# Designing a nanobody against leucine-responsive regulatory protein

The target is leucine-responsive regulatory protein from Alphaproteobacteria.

Target sequence: MTRLDARDIEILKVLAEDGRITKSKLAERVGLSASPCWERLKRLEKEGLIEGYRAEIALRKLGPHVTVFVAVELTDHTAATFRIFEDAVQQYPQIVACWGIGGGYDYLMQIVTPDINAYQRLVDQMLNDRIGMARYFSYVVTKPVKGPSAPPLDVILGRQ

Starting nanobody, numbered sequentially along the chain: EVQLVESGGRLVRTGGSLRLSCAASGFTFSDYAMGWFRQAPGKEREVVAAIGSSGAFSWHADFVKGRFTISRDNAKNTVYLQMNSLKPEDTAVYYCAARKAGSSANYYQYWGQGTQVTVSS

Predicted structure:
Amino acid sequence: MTRLDARDIEILKVLAEDGRITKSKLAERVGLSASPCWERLKRLEKEGLIEGYRAEIALRKLGPHVTVFVAVELTDHTAATFRIFEDAVQQYPQIVACWGIGGGYDYLMQIVTPDINAYQRLVDQMLNDRIGMARYFSYVVTKPVKGPSAPPLDVILGRQ
Amino acid sequence: EVQLVESGGRLVRTGGSLRLSCAASGFTFSDYAMGWFRQAPGKEREVVAAIGSSGAFSWHADFVKGRFTISRDNAKNTVYLQMNSLKPEDTAVYYCAARKAGSSANYYQYWGQGTQVTVSS
Repeated sequence: MTRLDARDIEILKVLAEDGRITKSKLAERVGLSASPCWERLKRLEKEGLIEGYRAEIALRKLGPHVTVFVAVELTDHTAATFRIFEDAVQQYPQIVACWGIGGGYDYLMQIVTPDINAYQRLVDQMLNDRIGMARYFSYVVTKPVKGPSAPPLDVILGRQ
Repeated sequence: EVQLVESGGRLVRTGGSLRLSCAASGFTFSDYAMGWFRQAPGKEREVVAAIGSSGAFSWHADFVKGRFTISRDNAKNTVYLQMNSLKPEDTAVYYCAARKAGSSANYYQYWGQGTQVTVSS
């Protein structure tokens, strides 16, 4: 595990909430002068602790969409079937996240489409592509209650 | 330094066959999904085929389905495009591209310089 000091962690916390913060404001916020702050930031990027920066797009302002969470049970639990499914998931841009999970199902996918008919066509395509799904269960999001948040770094790192 | 170097593009007759290769270096090849794209003069770049990082699943655009086959050899860090039954409309510069599997980035990060394929009547 890379050793992080308190200033490194504060930089990560600030950037997780405001990725467009200026270098001077970041330094001010974490109690550093500009040059040491910039050096720390470059190190965190180089070491891969910061994997990238992305805009958060307000999809509901662009037009209608649906979000569906899909629990997937594979046809079998062989290494070949896992590889096929995991490779295939990468090929569908409508699948915005996919996790292997424990318990009764093998994977949980998050899918975004313009409408429910488009979602159904995507599922039909996946079945026709034979990506290894034996059963799937769709959970349509009816109301976004809390969006993805910045990681709770204080909790994860055992801080206050 | 990441490099993707395409090769094998040349002039072929309608109905002919051609195999393109793309040699990759500078990254862990088996962590990346690969794709072939093409761009004809005056047209937008379009995806031709894609293959997952393990090679277990591949996808082909409808306009090449049954004629082109993408494959990869992770031991040789190489992705291929076998092109059969070539038509004049397949004339384009062909690019290979790499996208890290399982990352939050949903775009191809690395691109080759391209190789010219010309199909004569």

Every structure and binding outcome here is a computational prediction, not a laboratory measurement.

## 1. What do S53R and R99K do together?

Predicted affinity decreases relative to the starting design. There, the backbone of S53, in the nanobody's CDR2 loop, hydrogen bonds to target D87, while R99 in CDR3 rests against target Q90 and bonds to its backbone. The variant has no reliably predicted binding pose, so its contacts are unknown. Arginine may crowd position 53, or lysine may fail to reproduce the bonding of R99.

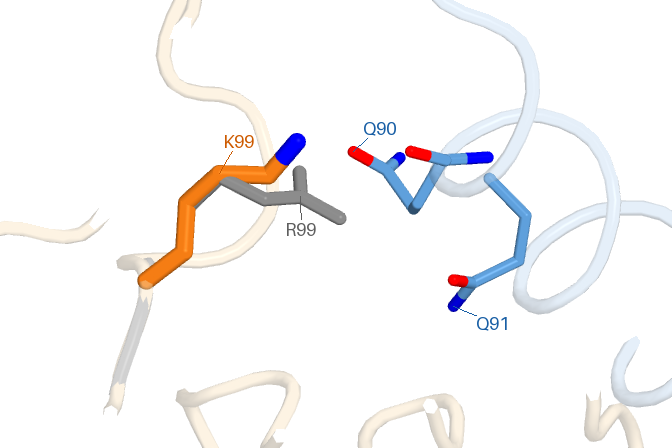
R99K overlaid on the earlier pose, with the old side chain in gray, the new one in orange, and target Q90 and Q91 in blue. The close-ups each come from a single predicted structure, whose polar contacts are dashed; only those that persist from model to model count as bonds in the text.

## 2. How does CDR2 respond to S54N and A56R?

The pair is predicted to weaken binding. Originally, S54 bonds to target D87 through both backbone and side chain, and A56 adds a backbone bond to D87 while touching target R83 and I84. The variant cannot be placed with confidence. A positive charge near target R83 could be unfavorable, as could losing the serine hydroxyl.

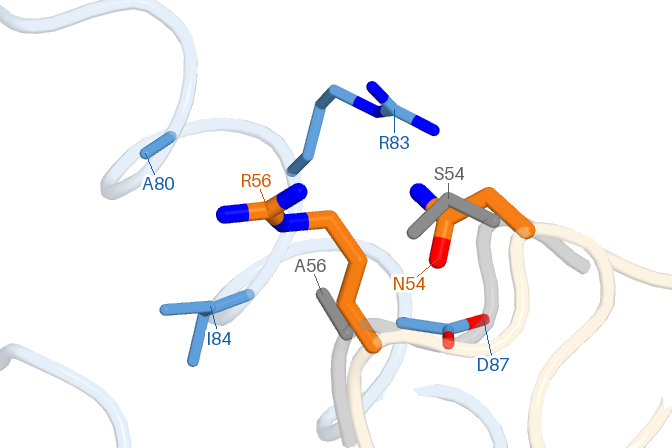
S54N and A56R beside target A80, R83, I84 and D87.

## 3. What happens with G52Y?

Computed binding goes down. G52 in CDR2 only grazes target D87 and Q91, and no dependable pose emerges with tyrosine. Glycine has no side chain and permits unusual backbone angles, so the ring may lack room or distort the loop.

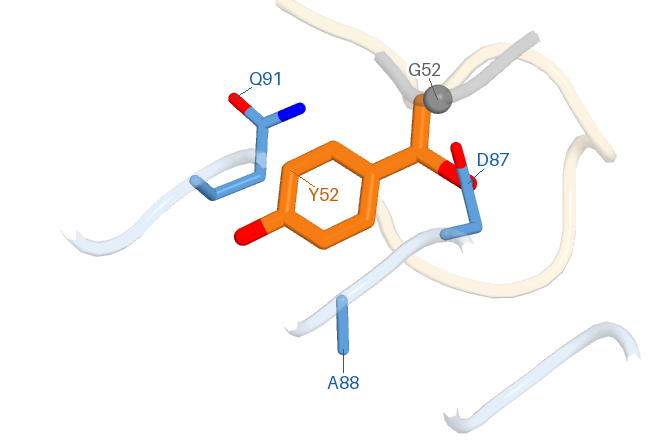
G52Y with target D87, A88 and Q91.

## 4. How does A101Y fare in CDR3?

It comes out behind in the prediction. The methyl group of A101 sits against target Q90, whereas the tyrosine variant's placement is uncertain. This spot may have space for only a small side chain.

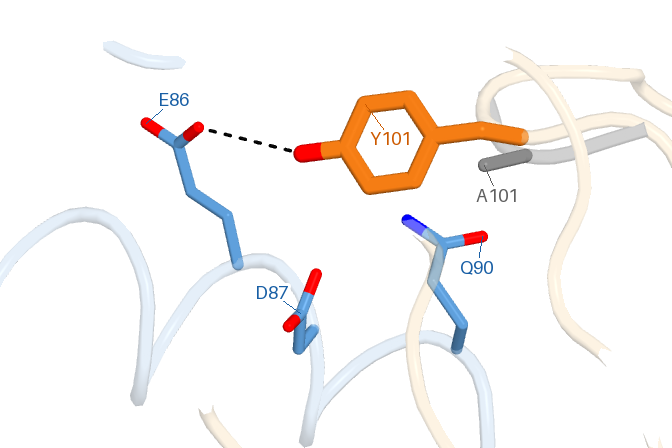
A101Y near target E86, D87 and Q90.

## 5. What comes of combining A56R and G102R?

These substitutions are expected to reduce affinity. They replace A56, which lies against target R83 and I84, and CDR3's G102, whose backbone bonds to target Q90. No trustworthy pose shows where the arginines go. Both variants containing A56R have now fallen behind, though neither tests it alone.

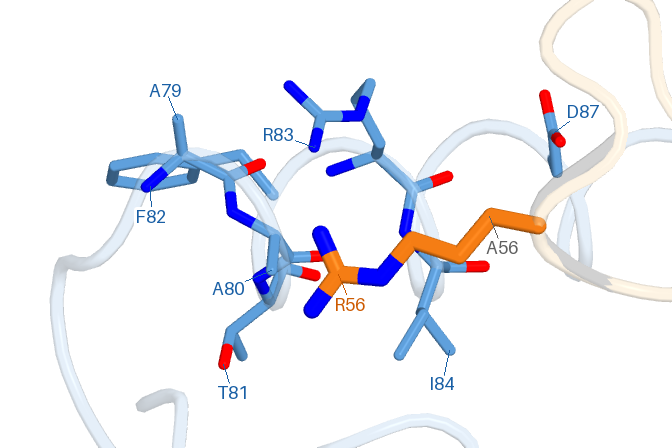
A56R superimposed on the earlier pose, near target R83, I84 and D87.

## 6. What is the effect of N106W?

Predicted affinity falls. N106 in CDR3 makes only glancing contact with target P93. Aromatic rings often stack well on proline, but this variant yields no convincing complex, and the contacts do not explain why.

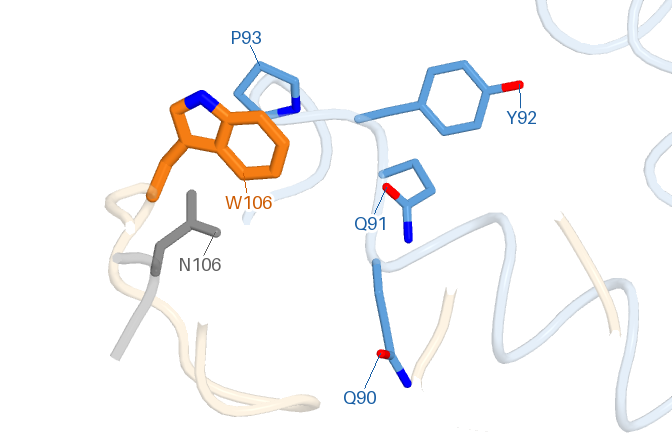
N106W alongside target Q90, Q91, Y92 and P93.

## 7. Where do G52N and S104R lead?

The variant is predicted to bind more weakly, leaving the starting nanobody as the best design so far. G52 lies at the edge of target D87 and Q91, and S104 in CDR3 hydrogen bonds to target R54. The new contacts are unresolved, but arginine could repel R54, and asparagine could crowd the space around position 52.

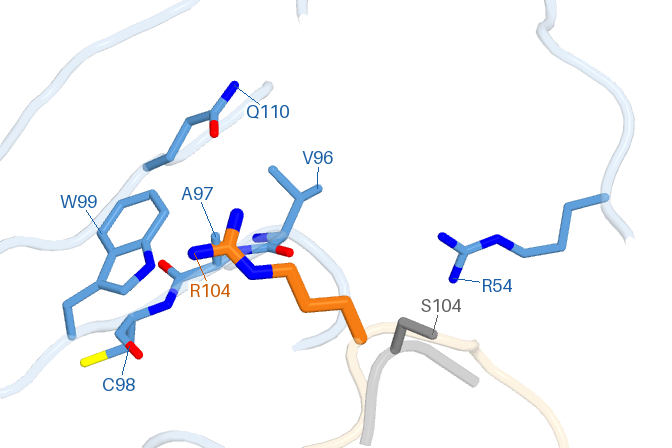
S104R mapped onto the earlier pose, with target R54, W99 and Q110 among its neighbors.

## 8. What does F57Y change?

Predicted affinity increases, and this variant becomes the best design so far. F57 in CDR2 lies against target D87, A88, Q91, D129 and I131. Tyrosine keeps the ring on much the same patch, hydrogen bonds to D129 and makes a backbone bond to D87. Its hydroxyl plausibly suits a surface where nonpolar side chains border an acidic one.

The rest of the interface shifts too. Nanobody A105 and N106 settle against target P93, while S53 loses its bond to target D87, S54 its contact with target R83, and S104 its bond to target R54. The gain may therefore reflect more than the hydroxyl's own bond.

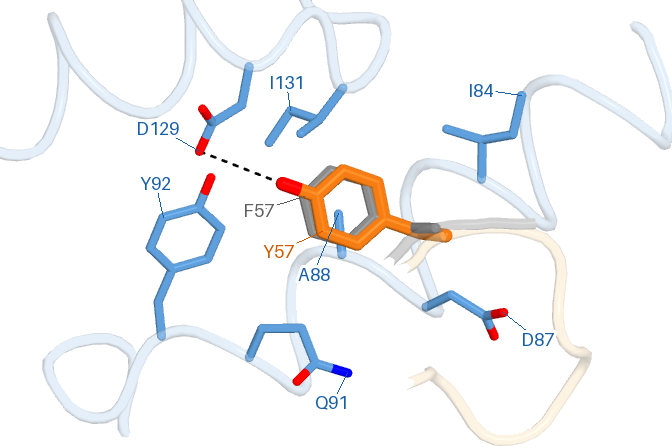
F57Y among target I84, D87, A88, Q91, Y92, D129 and I131.

## 9. With Y57 in place, what does A56S do?

It is expected to reduce affinity and is not kept. Like alanine, serine touches target R83 and I84 and bonds to target D87 through its backbone. These unchanged contacts do not account for the decline.

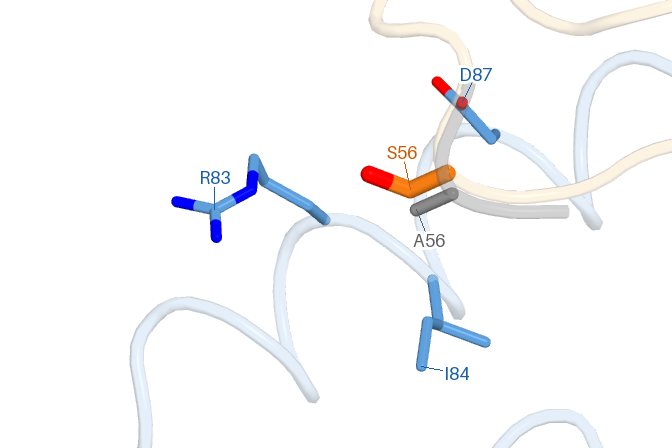
A56S next to target R83, I84 and D87.

## 10. How do Y57M and S104T affect the design?

Computed binding drops sharply. In the best design so far, S104 has no persistent target contact, while Y57 covers the patch around target A88 and I131 and bonds to target D129. The variant has no credible pose. Trading the ring and hydroxyl for flexible methionine seems the likelier cause, although S104T may contribute.

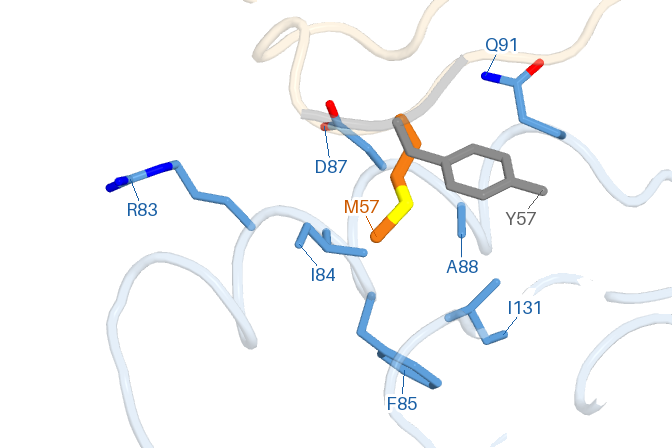
Y57M placed on the earlier pose, near target D87, A88, Q91 and I131.

## 11. What difference does G52A make?

Predicted affinity decreases greatly. G52 now skims target D87, Q90 and Q91, and adding just a methyl group leaves the complex poorly defined. Together with the tyrosine and asparagine variants, this suggests that the position needs glycine's tiny size or its backbone freedom.

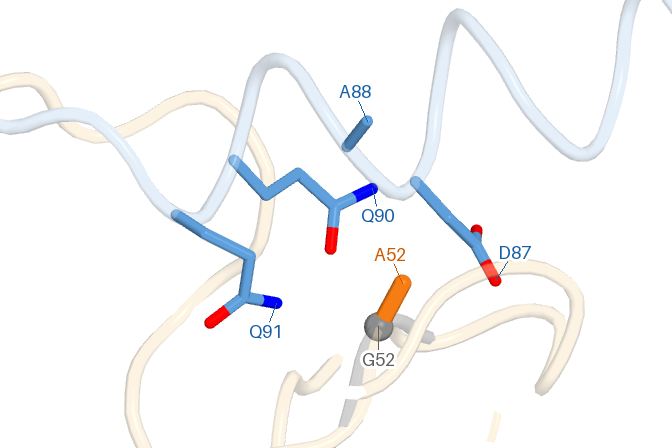
G52A overlaid on the earlier pose beside target D87, A88, Q90 and Q91.

## 12. What follows from A33N and S58T?

The variant comes out far behind in the prediction. A33 in CDR1 only brushes target Q90, and S58 in CDR2 has no lasting contact with the target. With no reliable new pose, such sparse contacts cannot explain so large a loss. Either substitution might disturb the neighboring loops.

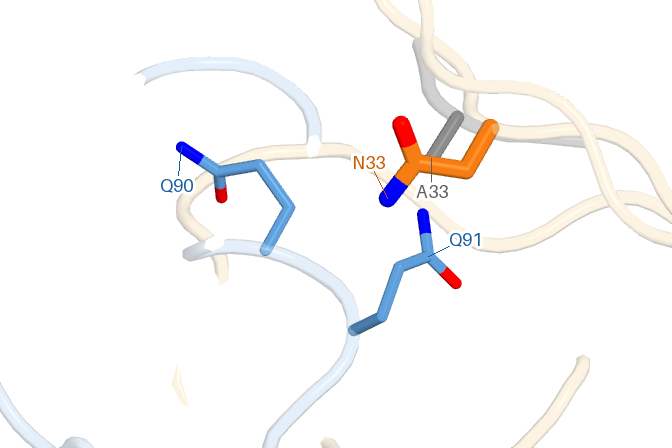
A33N with target Q90 and Q91.

## 13. How does S53R behave alongside R99Y?

The combination is predicted to weaken binding substantially. In the best design so far, the S53 backbone bonds to target Q90, while R99 bonds to the Q90 backbone and to target Q91. The variant's arrangement is uncertain, but tyrosine probably cannot mimic arginine's forked, hydrogen-donating tip. Both R99 substitutions come with S53R, so their effects cannot be separated.

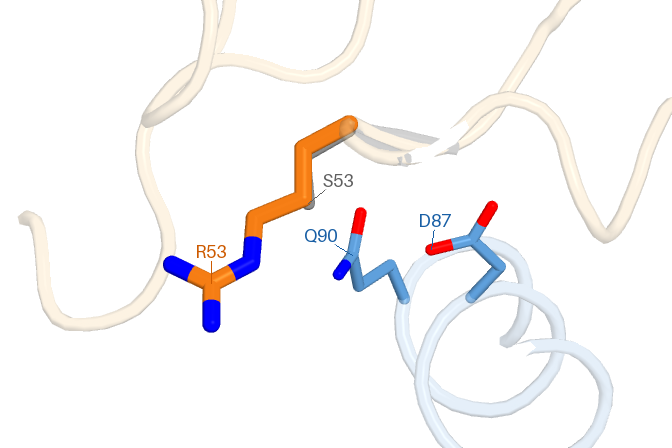
S53R superimposed on the earlier pose, with target D87 and Q90.

## 14. What happens with A33V and G102L?

Computed binding goes up, and both substitutions join F57Y in the best design so far. Where A33 hardly reaches target Q90, valine rests against it. Position 102 has no stable target contact as either glycine or leucine. Elsewhere, nanobody S53 regains its backbone bond to target D87, and A105 loses contact with target P93.

Valine's compact, branched side chain may fill a small gap, but leucine could also help by reshaping CDR3, so the credit belongs to the pair.

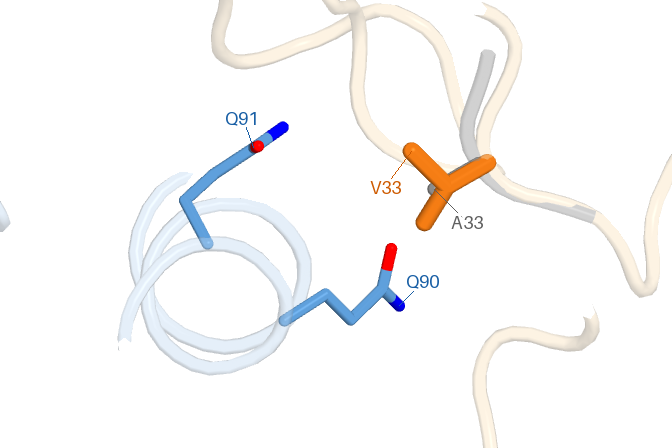
A33V beside target Q90 and Q91.

## 15. How does CDR2 respond to S53I and Y57W?

Predicted affinity falls steeply. By now, S53 bonds to target D87 and Q90 through its backbone and to Q90 through its hydroxyl. Y57 still covers its patch, though without the bond to target D129. No clear pose is found for the variant. Isoleucine cannot supply serine's side-chain bond, and tryptophan may be too large for the patch.

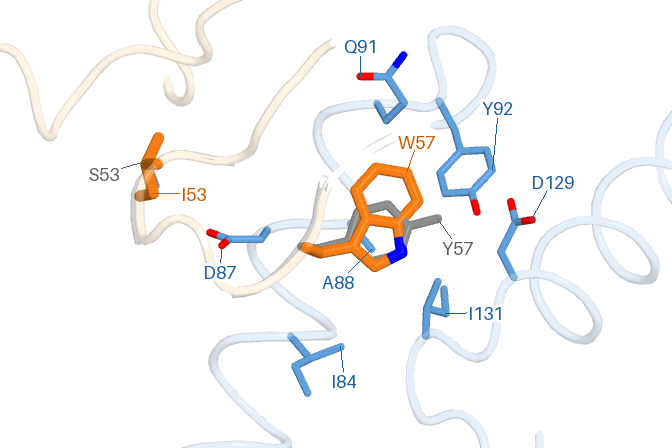
S53I and Y57W with target residues including D87, A88, Q91, D129 and I131.

## 16. What do G52K and A101N do together?

They are expected to reduce affinity markedly. G52 sits just off target D87, Q90 and Q91, and A101 leans on Q90, but their replacements cannot be positioned reliably. The result fits earlier hints that both sites prefer small residues, without showing which matters more.

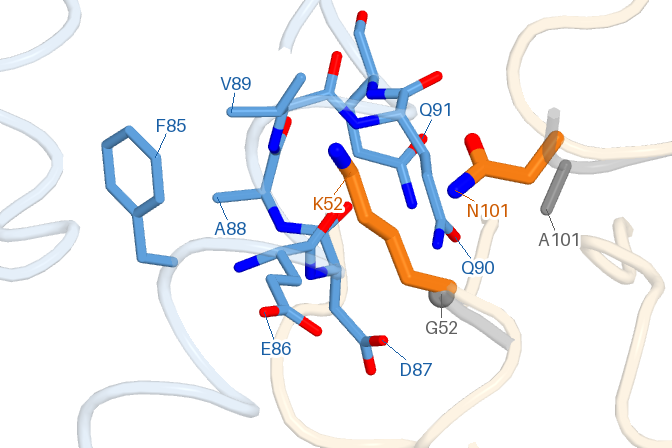
G52K and A101N mapped onto the earlier pose, along target F85 through Q91.

## 17. What comes of pairing A56S with S103G?

The pair is predicted to strengthen binding, and both substitutions are kept. S56 retains alanine's contacts with target R83, I84 and D87, while position 103 in CDR3 has no consistent target contact before or after. The contacts therefore leave the gain unexplained.

A56S alone falls behind in variant 9, before A33V and G102L are present. Glycine might let CDR3 settle more comfortably, or serine might behave differently in the new background, but no variant distinguishes these possibilities.

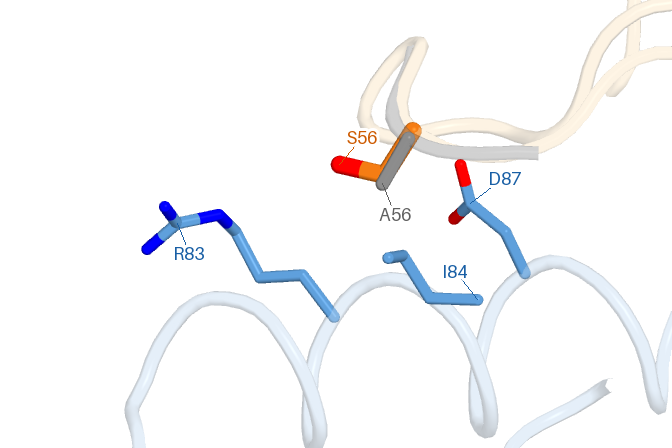
A56S near target R83, I84 and D87.

## What does this target want from a binder?

The best design overall is variant 17, carrying A33V, A56S, F57Y, G102L and S103G. Its predicted binding is far stronger than the starting nanobody's, and its modelled interface is moderately confident.

Final sequence: EVQLVESGGRLVRTGGSLRLSCAASGFTFSDYVMGWFRQAPGKEREVVAAIGSSGSYSWHADFVKGRFTISRDNAKNTVYLQMNSLKPEDTAVYYCAARKALGSANYYQYWGQGTQVTVSS

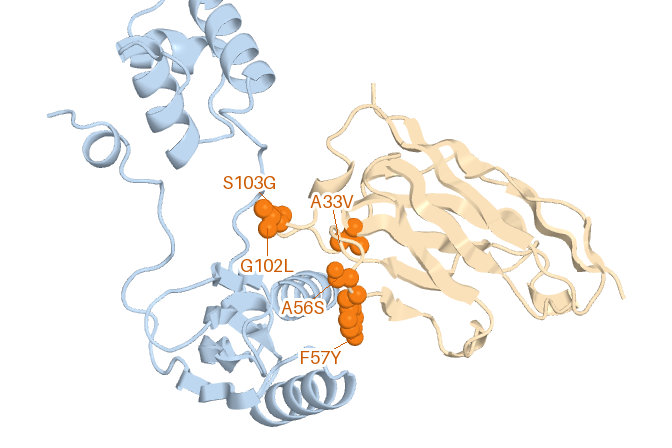
The whole final complex, with the target in pale blue, the nanobody in pale orange and side chains that differ from the start as orange spheres.

The predictions favor a binder that fits closely against the target helix bearing D87, Q90 and Q91. Nanobody residues 54 to 57 offer backbone hydrogen bonds to target D87, joined by the S54 hydroxyl. Target Q90 takes bonds from nanobody S53 and R99 and is flanked by the compact, nonpolar V33 and A101, while R99 also reaches target Q91. Farther along CDR3, S104 again bonds to target R54, and N106 lies against target P93.

The favored side chains are tyrosine at 57, covering the patch around target A88 and I131, glycine at 52, serine at 53 and 54, something small at 56 and 101, and arginine at 99. Single substitutions support the choices at 52, 57 and 101, while the others rest mainly on paired changes and modelled contacts.

The predictions disfavor extra bulk at 52, even alanine, and large rings at 101 or 106. Every variant introducing arginine also falls behind, though always with a second substitution. Against this target, a residue that makes little contact is not necessarily a place with room to grow.